Scientist: The binder covers a patch of helices and loops on an HD domain-containing protein from Nocardiaceae.

The target sequence is: MDEAILALLAPLTETRRAHSIAVGRRMESFADCLPPALRADAIAAAYLHDVGYGHPDIGFHPVDGARLLRSRGYSPVVCHIVAFHTAAEIEADVRGLDPTIFESFALHDVPGLHIADDLMWWADLSVGPNGEAMTVDQRLSEILSRYEVGSVVHTAITRAEPRLREAVQRVSGSM

The starting minibinder is: MTKEELREKFRAYSRAEKRAWLKAFRKKIKAAGLTKELKHFDAIAGYDNDTYKYGGDYDEAFDYILEHILP

In silico complex, binder last:
């Protein structure tokens, strides 16, 4: 793992850092599912997907992380995967955020990018809050049990669940 | 009291007790002028002004305080 990546993770809590490292390692193990041109970027994005918690800007970690990584010279592919990870657009809508915060991270005509997005979402949903391996069912149940019905997180996950399960299903069919 | 004992005590709180504790401690972070730390805390805790509208990970927000704010 790159020393620069380790430095960017240092502001995170220990558990968030352990989660991020485990997600990155999960992506490394399955990156062969991706076109060779996307593998390094998808791996970097997985390690860095929660970096925005440690580098707040607007207070929404997927976009905060993507903005940070752009400013540090990471490729548009890395920034896209981080900005959109794990149904970020649905959570932004539940939070009442302006969807235009995503516009500069959208990419068109990148072969295999949708597979990299699906794999990123799957990796995030298969690793628990302390870096432990979980099934997607276990992970979603764990999240929903911790948060009150009507809270932002509970609402966002409930609304995103069909999209999350579709992404996981596409990845499972390719493995 | 050790940091681990403090963590165990916080983990045993109800969700409402955790929220009240975090709200009260947030005032201390703000009063201390810790602007960067306040933004980091708010992102984890899902704190939106005075309403708790966004709801976040209260246990991680407490861990952030222990790891990065308390000596």
């Amino acid at each position: 793992m790159d020393e620069a990546i380790l430095a960017l993770l240092a502001p995170l809590t220990e558990t968030r850092r352990a989660h991020s490292i485990a997600v990155g390692r999960r992506m490394e193990s399955f990156a062969d599912c991706l076109p060779p041109a996307l593998r390094a970027d998808a791996i970097a994005a997985a390690y860095l997907h929660d970096v925005g918690y440690g580098h707040p800007d607007i207070g929404f970690h997927p976009v905060d992380g993507a903005r940070l990584l752009r400013s540090r010279g990471y490729s548009p592919v890395v920034c896209h995967i981080v900005a959109f990870h794990t149904a970020a657009e649905i959570e932004a809508d539940v939070r009442g955020l302006d969807p235009t915060i995503f516009e500069s991270f959208a990419l068109h005509d990148v072969p295999g990018l949708h597979i990299a997005d699906d794999l990123m979402w799957w990796a995030d949903l298969s690793v628990g809050p302390n870096g432990e391996a979980m099934t997607v069912d276990q992970r979603l149940s764990e999240i929903l049990s911790r948060y009150e019905v009507g809270s932002v997180v509970h609402t966002a996950i409930t609304r995103a669940e069909p999209r999350l399960r579709e992404a996981v299903q596409r990845v499972s069919g390719s493995m | 009291m050790t940091k681990e004992e403090l963590r165990e005590k916080f983990r045993a709180y109800s969700r409402a007790e955790k929220r009240a504790w975090l709200k009260a401690f947030r005032k201390k972070i703000k009063a201390a002028g810790l602007t960067k730390e306040l933004k980091h805390f708010d992102a984890i805790a899902g704190y939106d002004n005075d309403t708790y509208k966004y709801g976040g990970d209260y246990d991680e927000a407490f861990d952030y305080i222990l790891e990065h704010i308390l000596p």

What meets that surface?

Colleague: The binder's second helix faces the target around Glu148, its third around Tyr53, and its fourth along Pro11 to Arg16. Every structure and binding outcome here is computed, not measured. Each trial is compared with the incumbent, the best design so far.

Scientist: Any binding benefit from glycine in place of the binder's Arg19, proline in place of Asp57 and arginine in place of Glu60?

Colleague: None. They're a large predicted liability. The original residues form salt bridges with the target's Glu148, Arg146 and Arg16, respectively. No replacement keeps the complementary charge, and no reliable complex emerges, though the blame can't be divided.

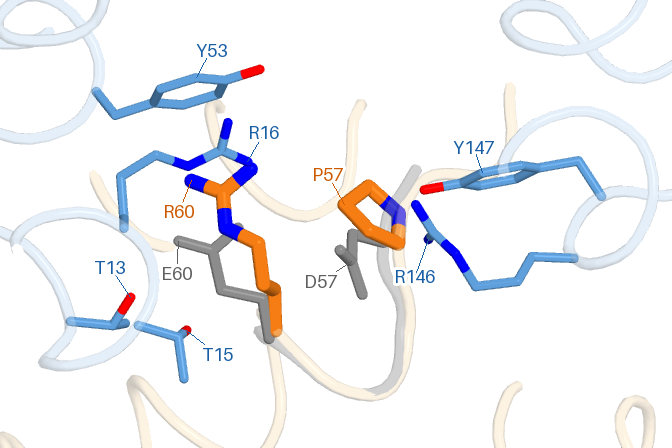
Arginine in place of Glu60 and proline in place of Asp57, overlaid on the earlier pose near target Thr13, Arg16 and Arg146, with old side chains gray, new ones orange and target residues blue. These views use one predicted model apiece and draw its polar contacts as dashes; the discussion ignores those that don't recur across predictions.

Scientist: Is weaker binding predicted with glutamate in place of the binder's Ala43?

Colleague: No, much better binding is predicted. Alanine only grazes the target's Tyr53. Glutamate lies against Tyr53, Phe60 and His61, hydrogen-bonding to His61 through both backbone and side chain. Binder Lys39 also gains a hydrogen bond to the target's Asp57 backbone. The extra reach apparently outweighs repulsion from target Asp64 and Glu91. This becomes the incumbent.

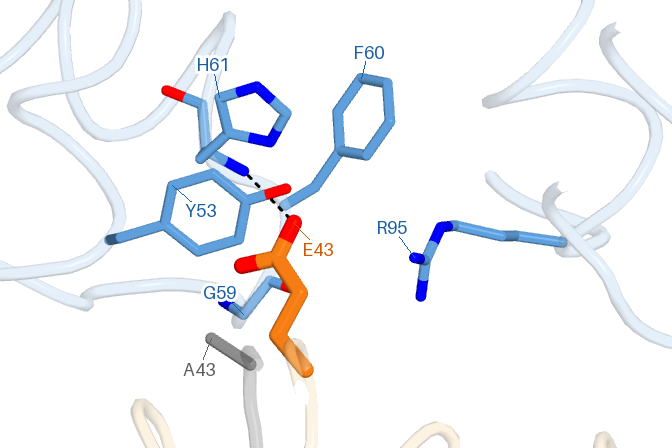
Glutamate in place of Ala43, with target Tyr53, Phe60, His61 and Arg95.

Scientist: What is the binding consequence of valine in place of the binder's Tyr58?

Colleague: Decline, and the predicted drop is large. This fourth-helix tyrosine merely brushes the target's Glu148, so its contacts don't explain why the variant has no dependable placement.

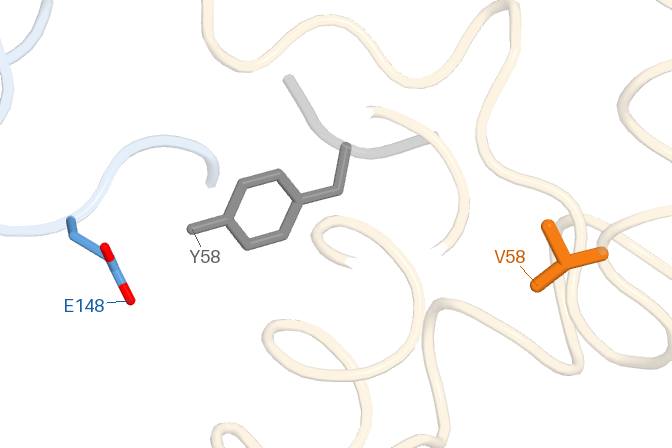
Valine in place of Tyr58, overlaid on the earlier pose beside target Glu148.

Scientist: Characterise the outcome of glutamine in place of the binder's Glu60 with valine in place of Tyr64.

Colleague: Severely impaired predicted binding. Both originals rest against the target's Thr13, and Glu60 also hydrogen-bonds to it and pairs with Arg16. Glutamine lacks the charge and valine the broad ring. Either loss could explain the uncertain docking.

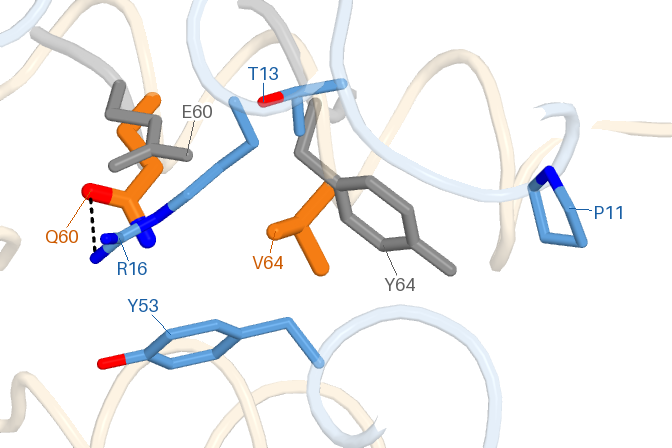
Glutamine in place of Glu60 and valine in place of Tyr64, with target Pro11, Thr13, Arg16 and Tyr53.

Scientist: Any benefit from glycine in place of the binder's Asp50?

Colleague: None. It's a major predicted liability, with no convincing pose. This loop residue has no lasting target contact to lose. Perhaps glycine loosens the loop.

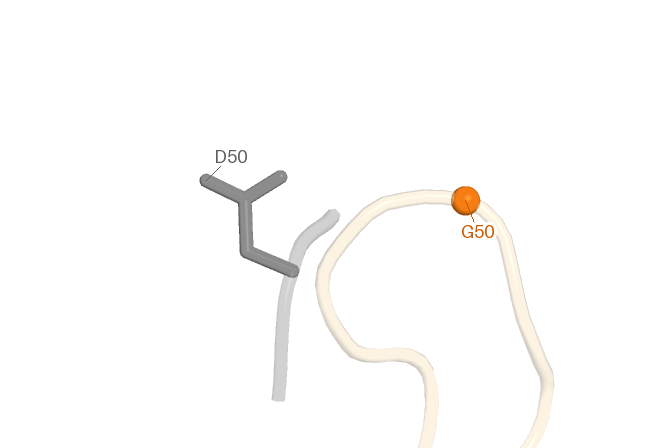
Glycine in place of Asp50, overlaid on the earlier pose, with no target residue close enough to draw.

Scientist: Is weaker binding expected with alanine in place of both Thr51 and Glu60 on the binder?

Colleague: Yes, far weaker binding is predicted, and the placement becomes unreliable. Alanine can't reproduce Glu60's bonds to the target's Thr13 and Arg16. That is the likelier cause, although Thr51, without steady target contact, might support its loop.

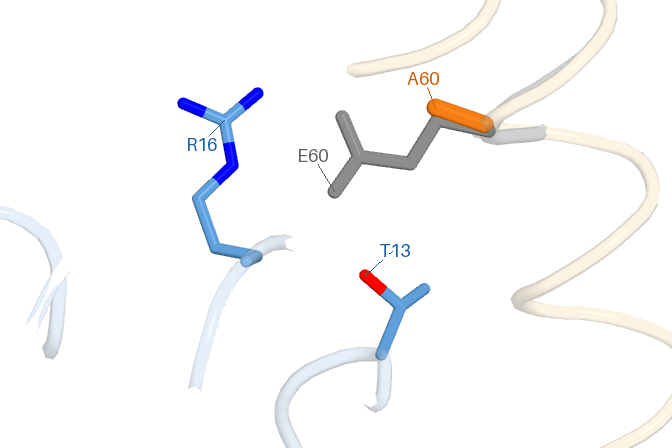
Alanine in place of Glu60, overlaid on the earlier pose near target Thr13 and Arg16.

Scientist: A verdict on glutamine in place of the binder's Tyr54 plus arginine in place of Glu60?

Colleague: Decline, a steep one in the prediction. The loop loses a ring that leans on the target's Ser151, and a positive charge would now face target Arg16. Both could contribute to the lack of a settled complex.

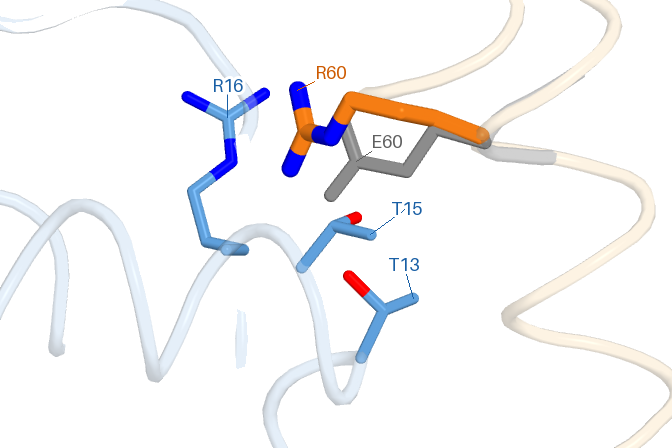
Arginine in place of Glu60, overlaid on the earlier pose near target Thr13, Thr15 and Arg16.

Scientist: How would you characterise aspartate in place of the binder's Gly56?

Colleague: Predicted binding is greatly impaired, with no trustworthy pose. This loop glycine skims the target's Arg146 and Tyr147. A side chain may crowd them, or the turn may need backbone angles that glycine adopts most easily.

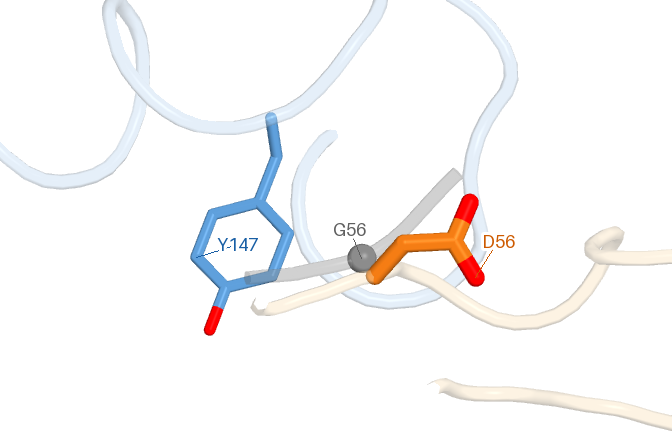
Aspartate in place of Gly56, beside target Tyr147.

Scientist: Any benefit from tryptophan in place of the binder's Tyr52 and aspartate in place of Glu67?

Colleague: None. The predicted cost is large, and the docking uncertain. Glu67 touches the target's Thr13 and Glu14, hydrogen-bonding to the latter's backbone despite their like charges. Shorter aspartate may not reach. Tyr52 has no steady target contact, but a bigger ring could disturb its loop.

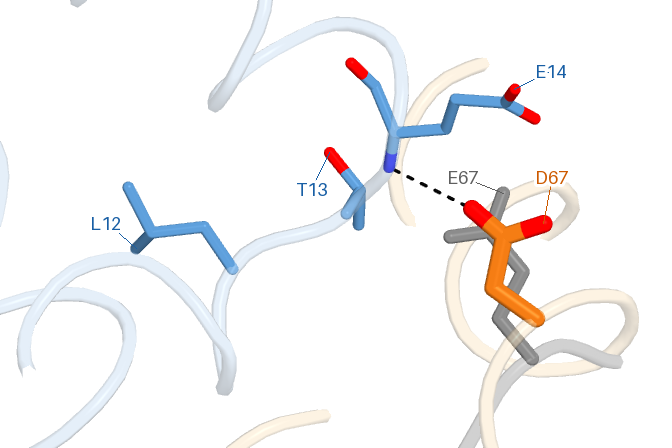
Aspartate in place of Glu67, with target Leu12, Thr13 and Glu14.

Scientist: Is weaker binding predicted with arginine in place of the binder's Trp21 and phenylalanine in place of His68?

Colleague: No, better binding is expected, and both mutations enter the incumbent. Histidine hydrogen-bonds to the backbone of the target's Pro11 and Leu12. Phenylalanine instead nestles against both, plausibly suiting their nonpolar side chains, while binder Glu67 loses its packing with target Glu14. Position 21 makes no steady contact either way, but neither mutation can claim sole credit.

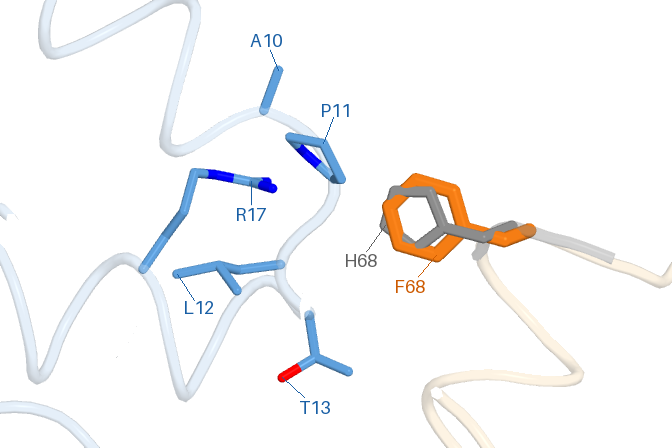
Phenylalanine in place of His68, with target Pro11, Leu12 and Arg17.

Scientist: The consequence of valine in place of the binder's His40?

Colleague: None, as predicted binding is about the same. Histidine touches the target's Tyr53 and hydrogen-bonds to its backbone, whereas valine meets Gly54 and Pro56. Binder Lys39 and Ile44 lose contacts, while Glu43 gains one with target Gly59. The exchanges seem to balance, and the incumbent stays.

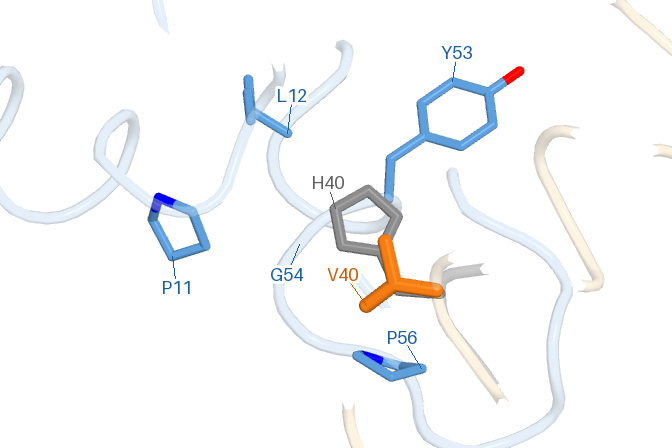
Valine in place of His40, with target Tyr53, Gly54 and Pro56.

Scientist: Characterise glutamine in place of the binder's Glu37, threonine in place of Asp48 and valine in place of Tyr58.

Colleague: Improved predicted binding, and all three are carried forward. None of the new residues holds the target steadily. However, binder Gly55 gains backbone hydrogen bonds to target Glu148 and Ser151, while binder Arg15 loses packing with Glu148. The loop may settle differently. Valine at 58 fared badly alone in an earlier incumbent, so its effect evidently depends on context.

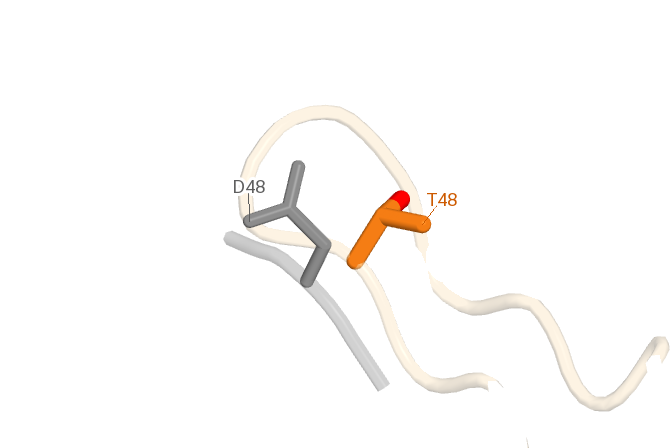
Threonine in place of Asp48, with no target residue close enough to draw.

Scientist: Any benefit from lysine in place of the binder's Glu43 and alanine in place of Phe68?

Colleague: None. They're a heavy predicted liability, leaving no credible pose. Lysine can't accept hydrogen bonds as glutamate can at the target's His61, and alanine offers little to cover Pro11 and Leu12. Either might be enough.

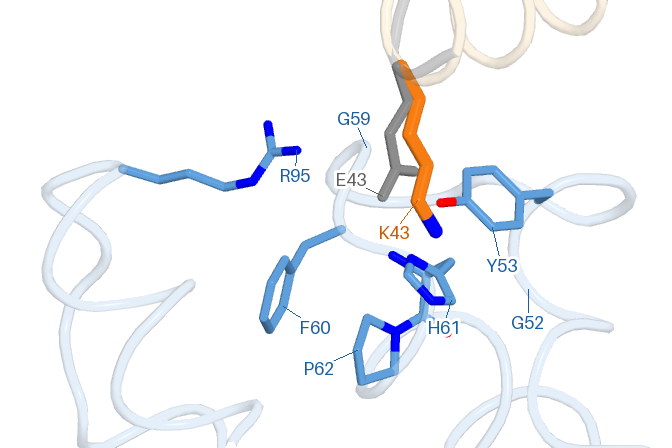
Lysine in place of Glu43, overlaid on the earlier pose near target Tyr53, Phe60, His61 and Arg95.

Scientist: Is weaker binding expected with serine in place of the binder's Arg15?

Colleague: Yes, much weaker binding is predicted. Arginine forms a salt bridge with the target's Glu148 and hydrogen-bonds to the Arg146 backbone. Serine manages only a hydrogen bond to Glu148. Binder Gly55 also loses its bond to Glu148, and Lys36 its contact with target Pro56. Length and charge both seem to matter.

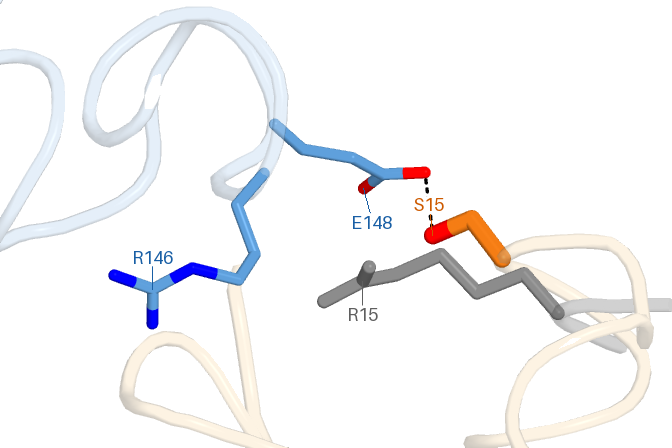
Serine in place of Arg15, with target Arg146 and Glu148.

Scientist: A verdict on arginine in place of the binder's Glu43?

Colleague: Decline, predicted to be large, with no secure placement. Positive charge might seem suited to the target's nearby Asp64 and Glu91. But arginine is bulkier, would sit near target Arg95, and donates hydrogen bonds. The His61 site probably wants an acceptor, which fits the lysine result too.

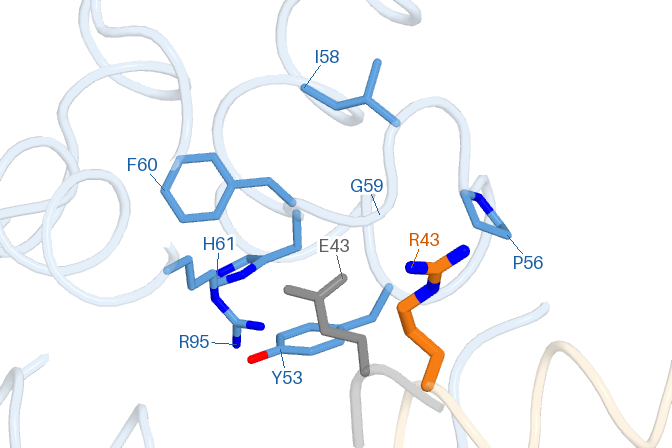
Arginine in place of Glu43, with target Tyr53, Phe60, His61 and Arg95.

Scientist: Characterise lysine in place of the binder's Arg19, phenylalanine in place of His40 and arginine in place of Phe68.

Colleague: Essentially unchanged predicted binding, so the incumbent stands. Lysine preserves the salt bridge to the target's Glu148. Phenylalanine gives up the Tyr53 backbone bond but spreads across target Leu12, Thr13, Tyr53 and Gly54. Arginine keeps contact with target Pro11 and hydrogen-bonds to the Ala10 and Leu12 backbone. Gains and losses may cancel.

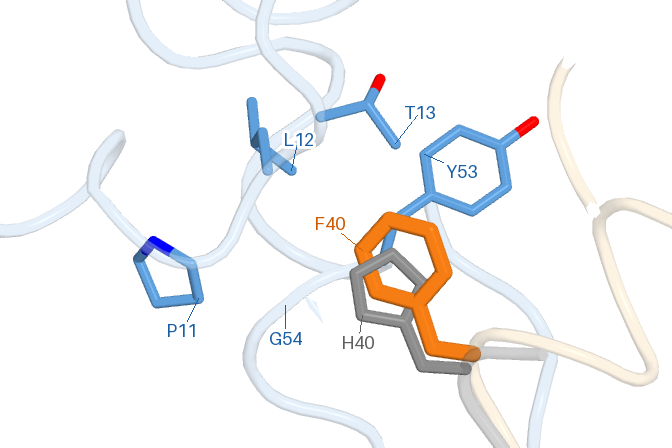
Phenylalanine in place of His40, with target Leu12, Thr13, Tyr53 and Gly54.

Scientist: Any benefit from arginine in place of the binder's Phe68 by itself?

Colleague: No predicted benefit, no harm, and phenylalanine stays. Arginine still lies against the target's Pro11 and hydrogen-bonds to the backbone from Ala10 to Leu12. That may offset the lost Leu12 packing and the like charge of target Arg17.

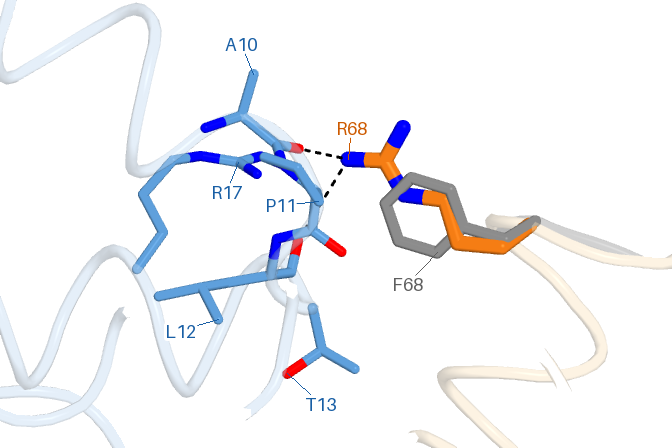
Arginine in place of Phe68, with target Ala10, Pro11, Leu12 and Arg17.

Scientist: Is weaker binding predicted with isoleucine in place of the binder's Lys36 and tyrosine in place of both His40 and Asp57?

Colleague: Yes, far weaker binding is expected, with no reliable complex. Lys36 rests on the target's Pro56, His40 on Leu12 and Tyr53, and Asp57 on Arg146 and Tyr147. Position 40 has accommodated a phenyl ring, so losing Asp57's salt bridge to Arg146 is a likelier cause, though it isn't isolated.

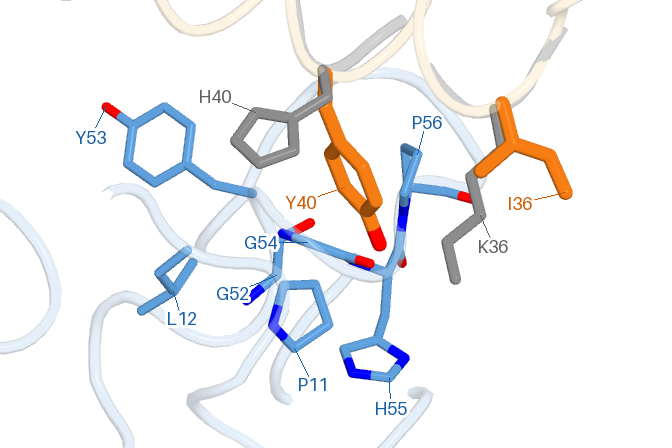
Tyrosine in place of His40 and isoleucine in place of Lys36, overlaid on the earlier pose near target Leu12, Tyr53 and Pro56.

Scientist: Which design is best overall?

Colleague: The incumbent with Arg21, Gln37, Glu43, Thr48, Val58 and Phe68. It has a confidently modelled interface and is predicted to bind far better than the start.

Its sequence is: MTKEELREKFRAYSRAEKRARLKAFRKKIKAAGLTKQLKHFDEIAGYTNDTYKYGGDVDEAFDYILEFILP

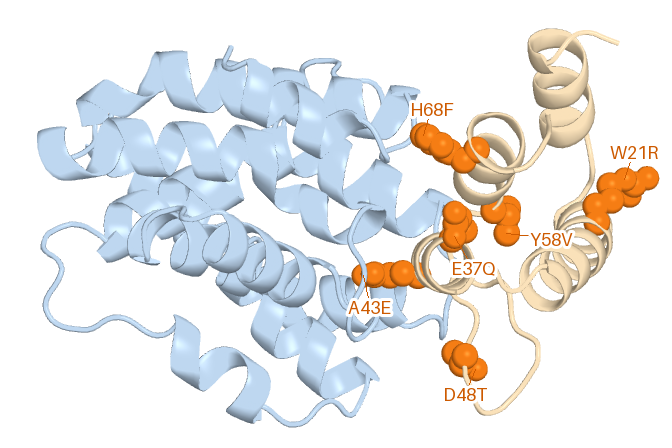
The final complex, with the target pale blue, the binder pale orange and side chains that differ from the start as orange spheres.

Scientist: What does this target want from a binder?

Colleague: Most clearly, the predictions favor glutamate at binder position 43, reaching the target's His61, and arginine at 15, engaging target Arg146 and Glu148. They also favor a positive residue at 19 for target Glu148, acids at 57 and 60 for target Arg146 and Arg16, and Tyr64 and Glu67 beside target Thr13, although those positions only change alongside others.

Binder position 68 suits a large side chain, phenylalanine or arginine, over the target's Pro11. Position 40 accepts histidine, valine or, with other mutations, phenylalanine. The predictions argue against positive charge at 43, a short side chain at 15, removing the acid at 60, and casual changes to the binder's loop, where Asp50 and Gly56 seem to matter despite little or no target contact.